The target is a cyclic nucleotide-binding domain-containing protein from Bacteroidota. The site is a mostly helical surface with a patch of phenylalanines bordered by charged side chains.

Target sequence: MYIHSMYDGIKNSLVKFGALSETQAAEITNRLGHLRFARGQFLIREGQVCQHFYFINSGSFRQHTITDSGDEITLNLWAENEWMFEHKSFISQQASISNIEACSDSEVFSLSVWDFHELVKASDLFFRLGKIFEQAIQPNEYQQNRLSPEEKYELLLRNKPRIIQLFPLKHIASYLGMTPETLSRVRKKIIS

Starting minibinder, 64 residues: MSIKEIVEELIKGGIPPYLADRIVREIKKRLGRDLSDDEEEEVARLLRVAMKKYAEEFQERRRR

The predicted pose of the binder on its target:
Amino acid sequence: MYIHSMYDGIKNSLVKFGALSETQAAEITNRLGHLRFARGQFLIREGQVCQHFYFINSGSFRQHTITDSGDEITLNLWAENEWMFEHKSFISQQASISNIEACSDSEVFSLSVWDFHELVKASDLFFRLGKIFEQAIQPNEYQQNRLSPEEKYELLLRNKPRIIQLFPLKHIASYLGMTPETLSRVRKKIIS
Amino acid sequence: MSIKEIVEELIKGGIPPYLADRIVREIKKRLGRDLSDDEEEEVARLLRVAMKKYAEEFQERRRR
């Protein structure tokens, strides 16, 4: 008998790096918080300490900061089946320098920083959780690469196609380090 | 400099021990070569011990 569980997505992410026994799965899922966010609701604001590591069961989130001139800079875009957090704040337990905001109605699982450390202390799960951490903290390469706008869009489409489906043009453009007008032209060219 | 000393220096320098792939990359960079299978096992053992201590110290720091 096979039963879909609310934890299927998070379990699939965990087995990417090795088999997960029923007992190991329960150790993790018994510690998870379960939260819903409305579009526009902040998961974390600049100045708050990030005390959780999050898995997006459904929905979408944007990490951004606002410069002194009032410009928004998009640092990350996350969609369902991704892990997310403000990693500098989580690791150091110092105030976040950025915001994380739901871009659609969203459902997440949360693992507190204390439960994370209990799990990593107790078992070989720390290697798996550590690999997930490293993936979640990968920097935004698109803004720092010398790729053309076409190459940036193609790379995003190849690596994270859900982002293109879930976010408005302006957020994708900001994430790629180009204007919305440029992205619109690039999209038109690539969609034959 | 021994692999143990490099690992201890990296953790003291602020890399959490659960970032094992990053620690391995830094060891390879400092040695200028890949690690043998035996050396990889040594790193794994060192990280298990370090992670337990790191997590215990984290929990102690949060208590009042």
């Amino acid at each position: 008998m096979y039963i879909h569980s609310m934890y299927d997505g998070i379990k699939n992410s965990l087995v990417k790096f090795g088999a997960l026994s029923e007992t190991q799965a329960a150790e993790i899922t018994n510690r998870l918080g379960h939260l819903r966010f409305a579009r526009g609701q902040f998961l974390i604001r600049e100045g708050q300490v990030c005390q959780h590591f999050y898995f997006i069961n459904s929905g979408s989130f944007r990490q951004h900061t606002i410069t002194d001139s009032g410009d928004e800079i998009t640092l990350n875009l996350w969609a369902e089946n991704e892990w997310m957090f403000e990693h500098k704040s989580f690791i150091s337990q110092q105030a976040s320098i950025s915001n994380i905001e739901a871009c659609s109605d969203s459902e997440v699982f949360s693992l507190s920083v204390w439960d994370f450390h209990e799990l990593v202390k107790a078992s070989d799960l720390f290697f798996r959780l550590g690999k997930i951490f490293e993936q979640a903290i990968q920097p935004n390469e698109y803004q720092q690469n010398r790729l053309s706008p076409e190459e940036k869009y193609e790379l995003l489409l190849r690596n994270k196609p859900r982002i293109i489906q879930l976010f408005p043009l302006k957020h994708i453009a900001s994430y790629l380090g180009m204007t919305p007008e440029t992205l619109s032209r690039v999209r038109k060219k690539i969609i034959s | 400099m021994s692999i143990k000393e490099i690992v201890e220096e990296l953790i003291k320098g602020g890399i959490p021990p659960y970032l094992a792939d990053r620690i391995v990359r830094e060891i390879k960079k400092r040695l200028g070569r890949d690690l043998s299978d035996d050396e990889e096992e040594e790193v794994a053992r060192l990280l298990r011990v370090a992670m337990k201590k790191y997590a215990e110290e984290f929990q102690e720091r949060r208590r009042r």

The binder sets a loop and the start of helix 2 against target Phe116, Phe127, Phe133 and Glu134, while helix 3 runs from target Phe126 to Trp114. All structures and effects on binding here are computational predictions, and none has been measured. Each variant is built on the best design so far, called the template.

## Variant 1: A55P+E56D

The binder bearing A55P+E56D is predicted to engage the target less tightly than the template does. In helix 3, Ala55 rests against target His117 and Lys121, and Glu56 just grazes that lysine. The variant cannot be placed reliably on the target. Proline is the likelier culprit, since it lacks the amide hydrogen a helix needs.

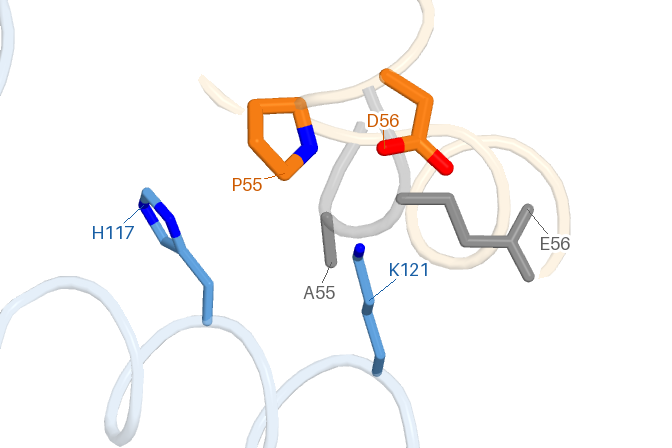
A55P+E56D beside target His117 and Lys121, with old side chains in gray, new ones in orange and target residues in blue. Throughout, dashed lines are the polar contacts of just the one model drawn; some don't hold up in repeat predictions, and the text doesn't count them.

## Variant 2: A20I+D21P

As far as predicted binding goes, A20I+D21P is detrimental. At the start of helix 2, Ala20 touches target Phe127, Asp21 forms a salt bridge with target Lys131, and both make backbone hydrogen bonds to target Glu134. No dependable binding mode emerges afterward. Proline removes both a charge and a backbone donor, which may explain the loss, though neither mutation is tested alone.

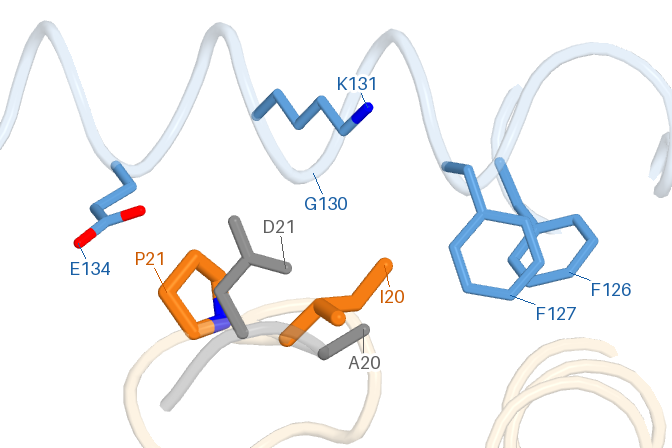
A20I+D21P with target Phe126, Phe127, Lys131 and Glu134.

## Variant 3: Y18P+A20I

The Y18P+A20I variant is predicted to bind far more weakly than the template. Tyr18, in the binder's loop, lies against target Phe116 and Phe133, and the mutant's position on the target is uncertain. A20I is shared with the previous variant, so the steeper drop points tentatively to the lost aromatic ring or a distorted loop.

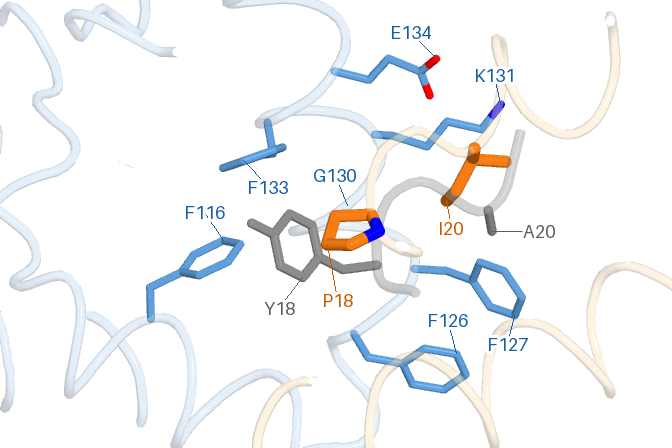
Y18P+A20I among target Phe116, Phe126, Phe127 and Phe133.

## Variant 4: Y18Q+R62Y

With Y18Q+R62Y, the binder is expected to hold the target much less tightly than the template does. The mutations hit opposite ends of the interface: Tyr18 at the phenylalanine patch and Arg62 against target Trp114. No trustworthy complex results. Polar glutamine is probably a poor substitute for the ring, although R62Y could contribute.

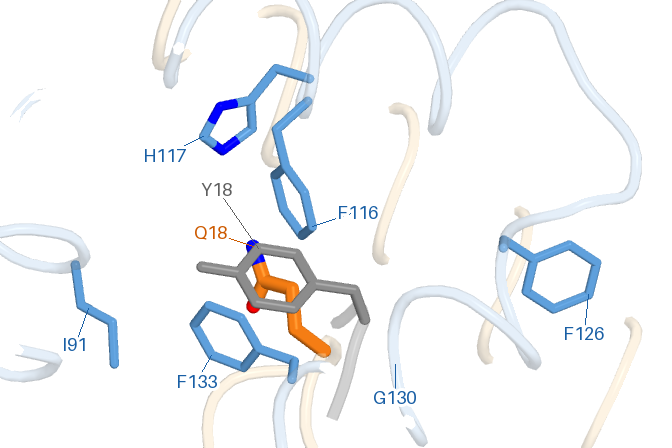
Y18Q with target Ile91, Phe116, Phe126 and Phe133.

## Variant 5: Y18H+M51L

For modelled binding, Y18H+M51L is strongly detrimental. Met51 in helix 3 normally covers target Val120 and Phe126, but the variant's placement is too uncertain to read new contacts. Leucine stays hydrophobic, whereas histidine is smaller and more polar than tyrosine, so suspicion again falls on position 18.

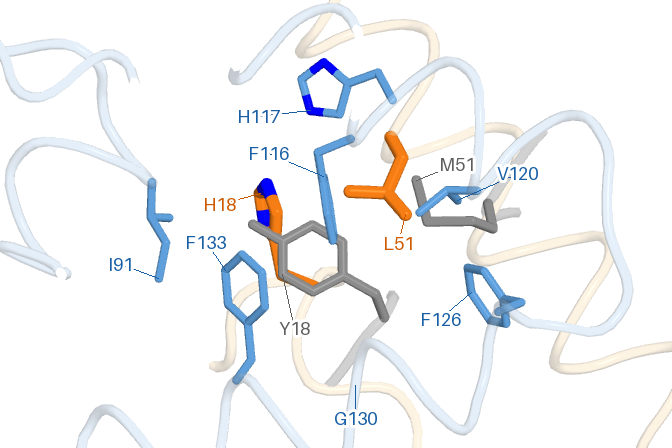
Y18H+M51L near target Phe116, Val120, Phe126 and Phe133.

## Variant 6: A44M+R62H

The A44M+R62H variant is expected to show stronger binding than the template. Ala44 in helix 3 hardly reaches target Phe127, while the longer methionine settles against it. His62 keeps the contact with target Trp114 and adds target Gln93, and binder Gln59 gains a hydrogen bond to target Lys121. Better coverage of the hydrophobic patch plausibly helps, but the credit cannot be divided. Both mutations enter the template.

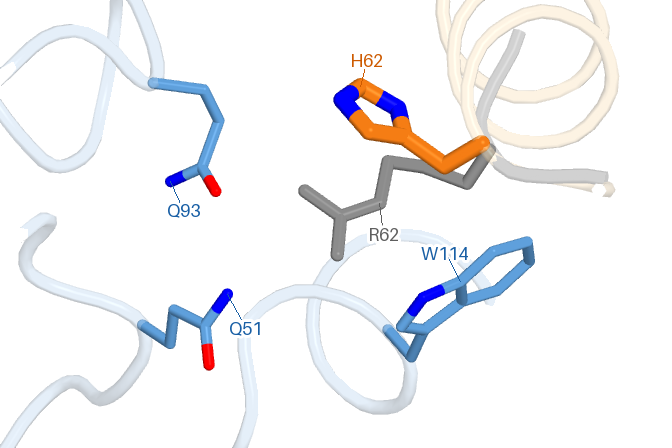
R62H beside target Gln51, Gln93 and Trp114.

## Variant 7: A20G+Y54V

The binder bearing A20G+Y54V is predicted to engage the target less tightly than the new template. Gly20 makes a backbone hydrogen bond to target Glu134 but gives up alanine's contact with target Phe127. In helix 3, Val54 only brushes target His117, where tyrosine made real contact. Lost packing is a likely cause, and both replacements are also poorer helix formers.

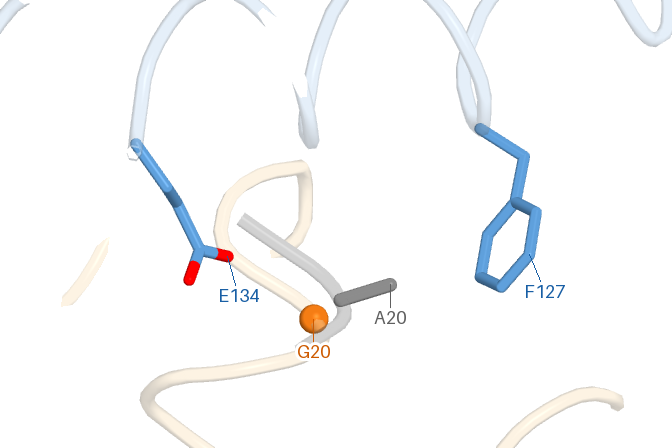
A20G with target Phe127 and Glu134.

## Variant 8: D21N+Y54T

In terms of computed binding, D21N+Y54T is harmful. Asn21 trades the salt bridge with target Lys131 for hydrogen bonds to target Glu134, and binder Arg25 loses its own bridge to that glutamate. Thr54, like valine, falls almost out of reach of target His117. The new hydrogen bonds apparently cannot repay the lost charge pairs and ring contact.

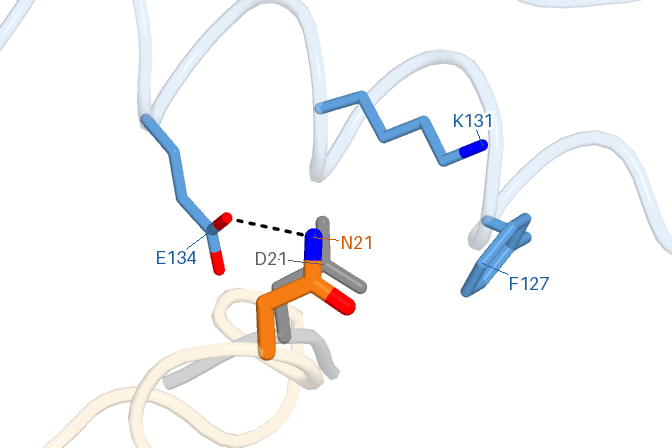
D21N near target Phe127, Lys131 and Glu134.

## Variant 9: Y18F+M51R

The Y18F+M51R variant is expected to bind on par with the template, which stays unchanged. Phe18 retains target Phe116 and Phe133 and adds Val120, suggesting that the ring matters more than the hydroxyl. Arg51 still lies across target Val120 and Phe126 and hydrogen-bonds to the target backbone at Val120 and Lys121. Meanwhile, binder His62 slips off target Trp114.

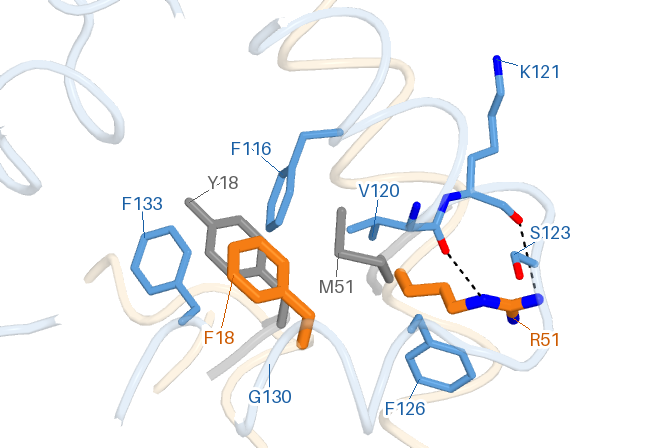
Y18F+M51R with target Phe116, Val120, Lys121, Phe126 and Phe133.

## Variant 10: K52R+Q59E

With K52R+Q59E, the binder is modelled as engaging the target about as tightly as the template, and neither mutation is kept. Arg52 leans on target Lys121 just as lysine does. Glu59 replaces hydrogen bonds to target Glu118 and Lys121 with a salt bridge to the lysine, but also puts a negative charge beside the glutamate. Attraction and repulsion may roughly cancel.

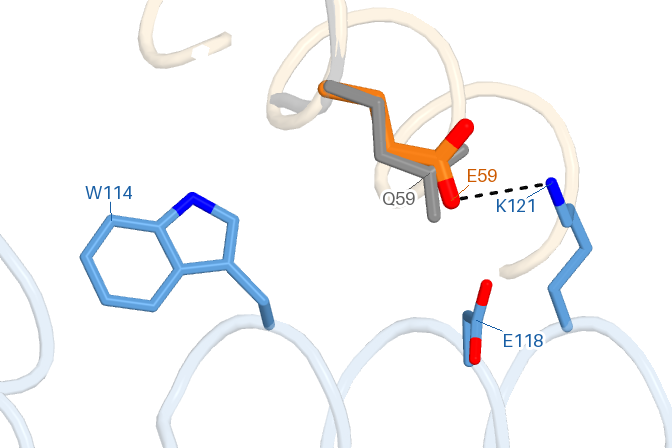
Q59E beside target Trp114, Glu118 and Lys121.

## Variant 11: L19G+F58T

As far as predicted binding goes, L19G+F58T is severely detrimental. Leu19 in the loop contacts target Phe133 and Ile137, while Phe58 in helix 3 nestles among target Gln93, Val113, Trp114 and His117. The variant has no convincing docked arrangement. Stripping hydrophobic bulk from both ends probably explains this, though either loss might dominate.

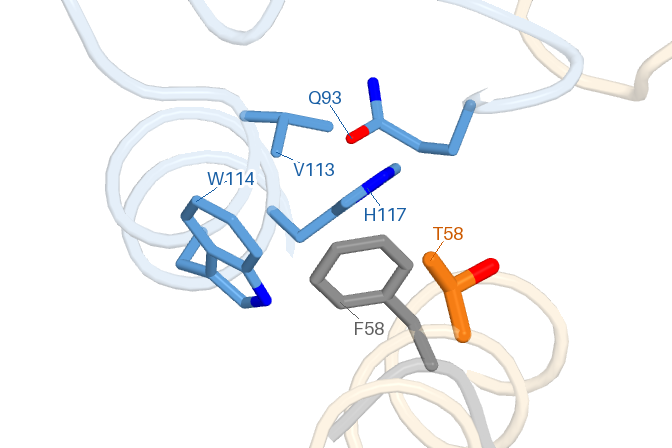
F58T among target Gln93, Val113, Trp114 and His117.

## Variant 12: L19R+E56D

The L19R+E56D variant is predicted to bind more strongly than the template. Arg19 keeps contact with target Phe133 and forms a salt bridge with target Glu134, a sensible use of a long chain with a charged tip. Asp56 pairs with target Lys121, which Glu56 scarcely touches, although binder Gln59 loses its hydrogen bond to that lysine. Either new charge pair could drive the gain, and both mutations are carried forward. This also supports blaming proline in variant 1.

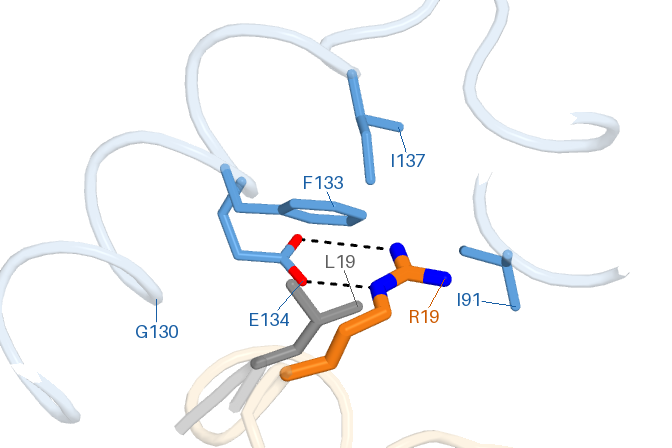
L19R with target Phe133, Glu134 and Ile137.

## Variant 13: P17M+Q59L

The binder bearing P17M+Q59L is expected to engage the target far less tightly than the template. Loop position 17 makes only glancing contact with either side chain. Leu59 lies against target Trp114, His117 and Glu118, but cannot reproduce glutamine's hydrogen bonds to the Trp114 backbone and Glu118. Binder Pro16 also loses target Ile91, and Tyr18 loses target Phe116 and His117, so Pro17 may help by shaping the loop.

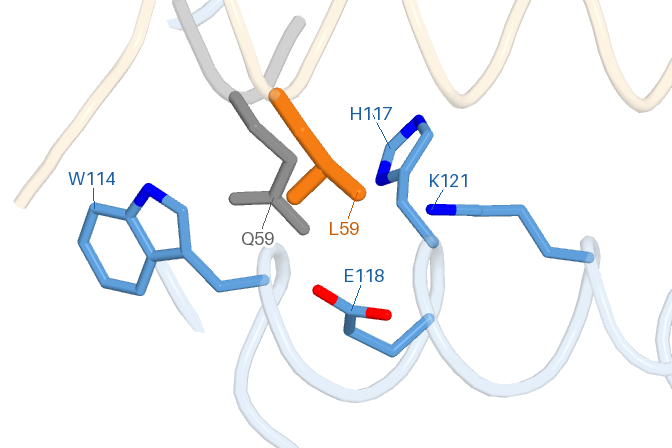
Q59L beside target Trp114, His117, Glu118 and Lys121.

## Variant 14: H62N+R63K

For computed binding, H62N+R63K is neutral, so the template stands. Asn62 reproduces histidine's contact with target Gln93 and its backbone hydrogen bond to target Trp114. Position 63, in the binder's tail, merely skims that tryptophan as arginine or lysine. The unchanged contacts fit the result.

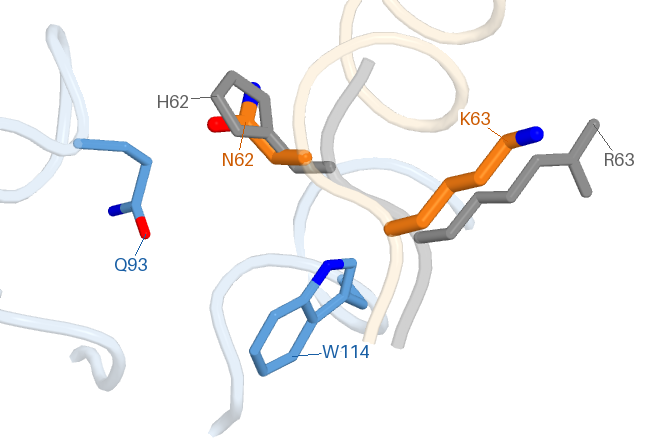
H62N+R63K near target Gln93 and Trp114.

## Variant 15: A20I+M51G

The A20I+M51G variant is predicted to show stronger binding than the template. By now Ala20 has no consistent target contact, whereas isoleucine reaches target Phe126 and Phe127. Gly51 surrenders most of methionine's contact with target Val120 and Phe126, while binder Gln59 gains contact with target His117 and a hydrogen bond to Lys121. Isoleucine looks like the useful change, but it is not isolated, and the contacts do not explain why glycine is tolerated. Both join the template, suggesting that the prolines were the problem in variants 2 and 3.

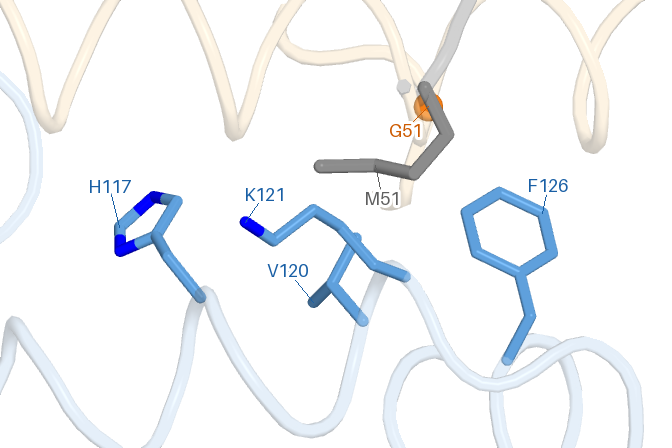
M51G with target His117, Val120, Lys121 and Phe126.

## Variant 16: R19K+L47F

With R19K+L47F, the binder is predicted to hold the target much less tightly than the template does. Arg19 touches target Phe133 and Ile137 and pairs with Glu134, yet Lys19 maintains none of this despite its matching charge. In helix 3, position 47 switches from target Phe126 to Phe127. Binder Tyr18 also leaves target Phe116 and Phe126 for Ile91. The loop seems to shift, whether through losing arginine, adding bulk at 47, or both.

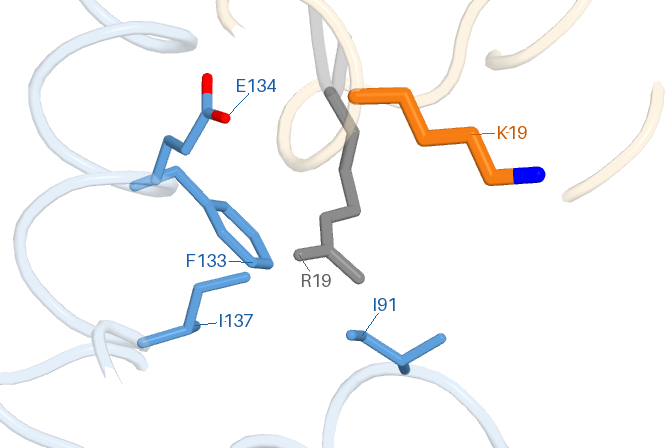
R19K near target Ile91, Phe133, Glu134 and Ile137.

## The best design and what the target favors

The best design is variant 15, which carries L19R+A20I+A44M+M51G+E56D+R62H. It is predicted to bind far better than the starting design, and its interface is modelled with confidence.

Final sequence: MSIKEIVEELIKGGIPPYRIDRIVREIKKRLGRDLSDDEEEEVMRLLRVAGKKYADEFQERHRR

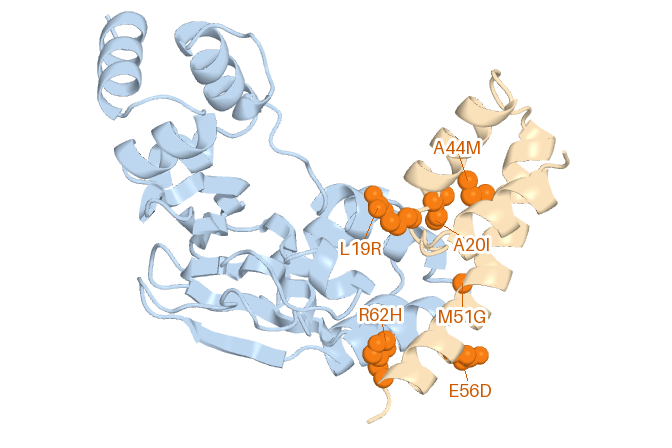
The final complex, with the target in pale blue, the binder in pale orange and side chains that differ from the start as orange spheres.

The predictions favor hydrophobic coverage of target Phe116, Phe126, Phe127 and Phe133. On the binder, that means tyrosine or phenylalanine at 18, supported by Ile20, Met44 and Leu47. Farther along helix 3, they favor aromatic residues at 54 and 58 and a small Ala55 around target His117.

At the rim, the preferred designs match charges: binder Arg19 with target Glu134, binder Asp21 with target Lys131, and binder Asp56 with target Lys121. Glutamine seems to suit binder position 59 because it can hydrogen-bond to both target Glu118 and Lys121. Binder positions 51 and 62 accept several side chains.

Since the mutations come in pairs, individual preferences remain inferences. With that caveat, the predictions argue against new prolines at 18, 21 or 55, against shrinking the aromatics at 18, 54 or 58, against leucine at 59, and against changes that pull the Pro16 to Arg19 loop off the target.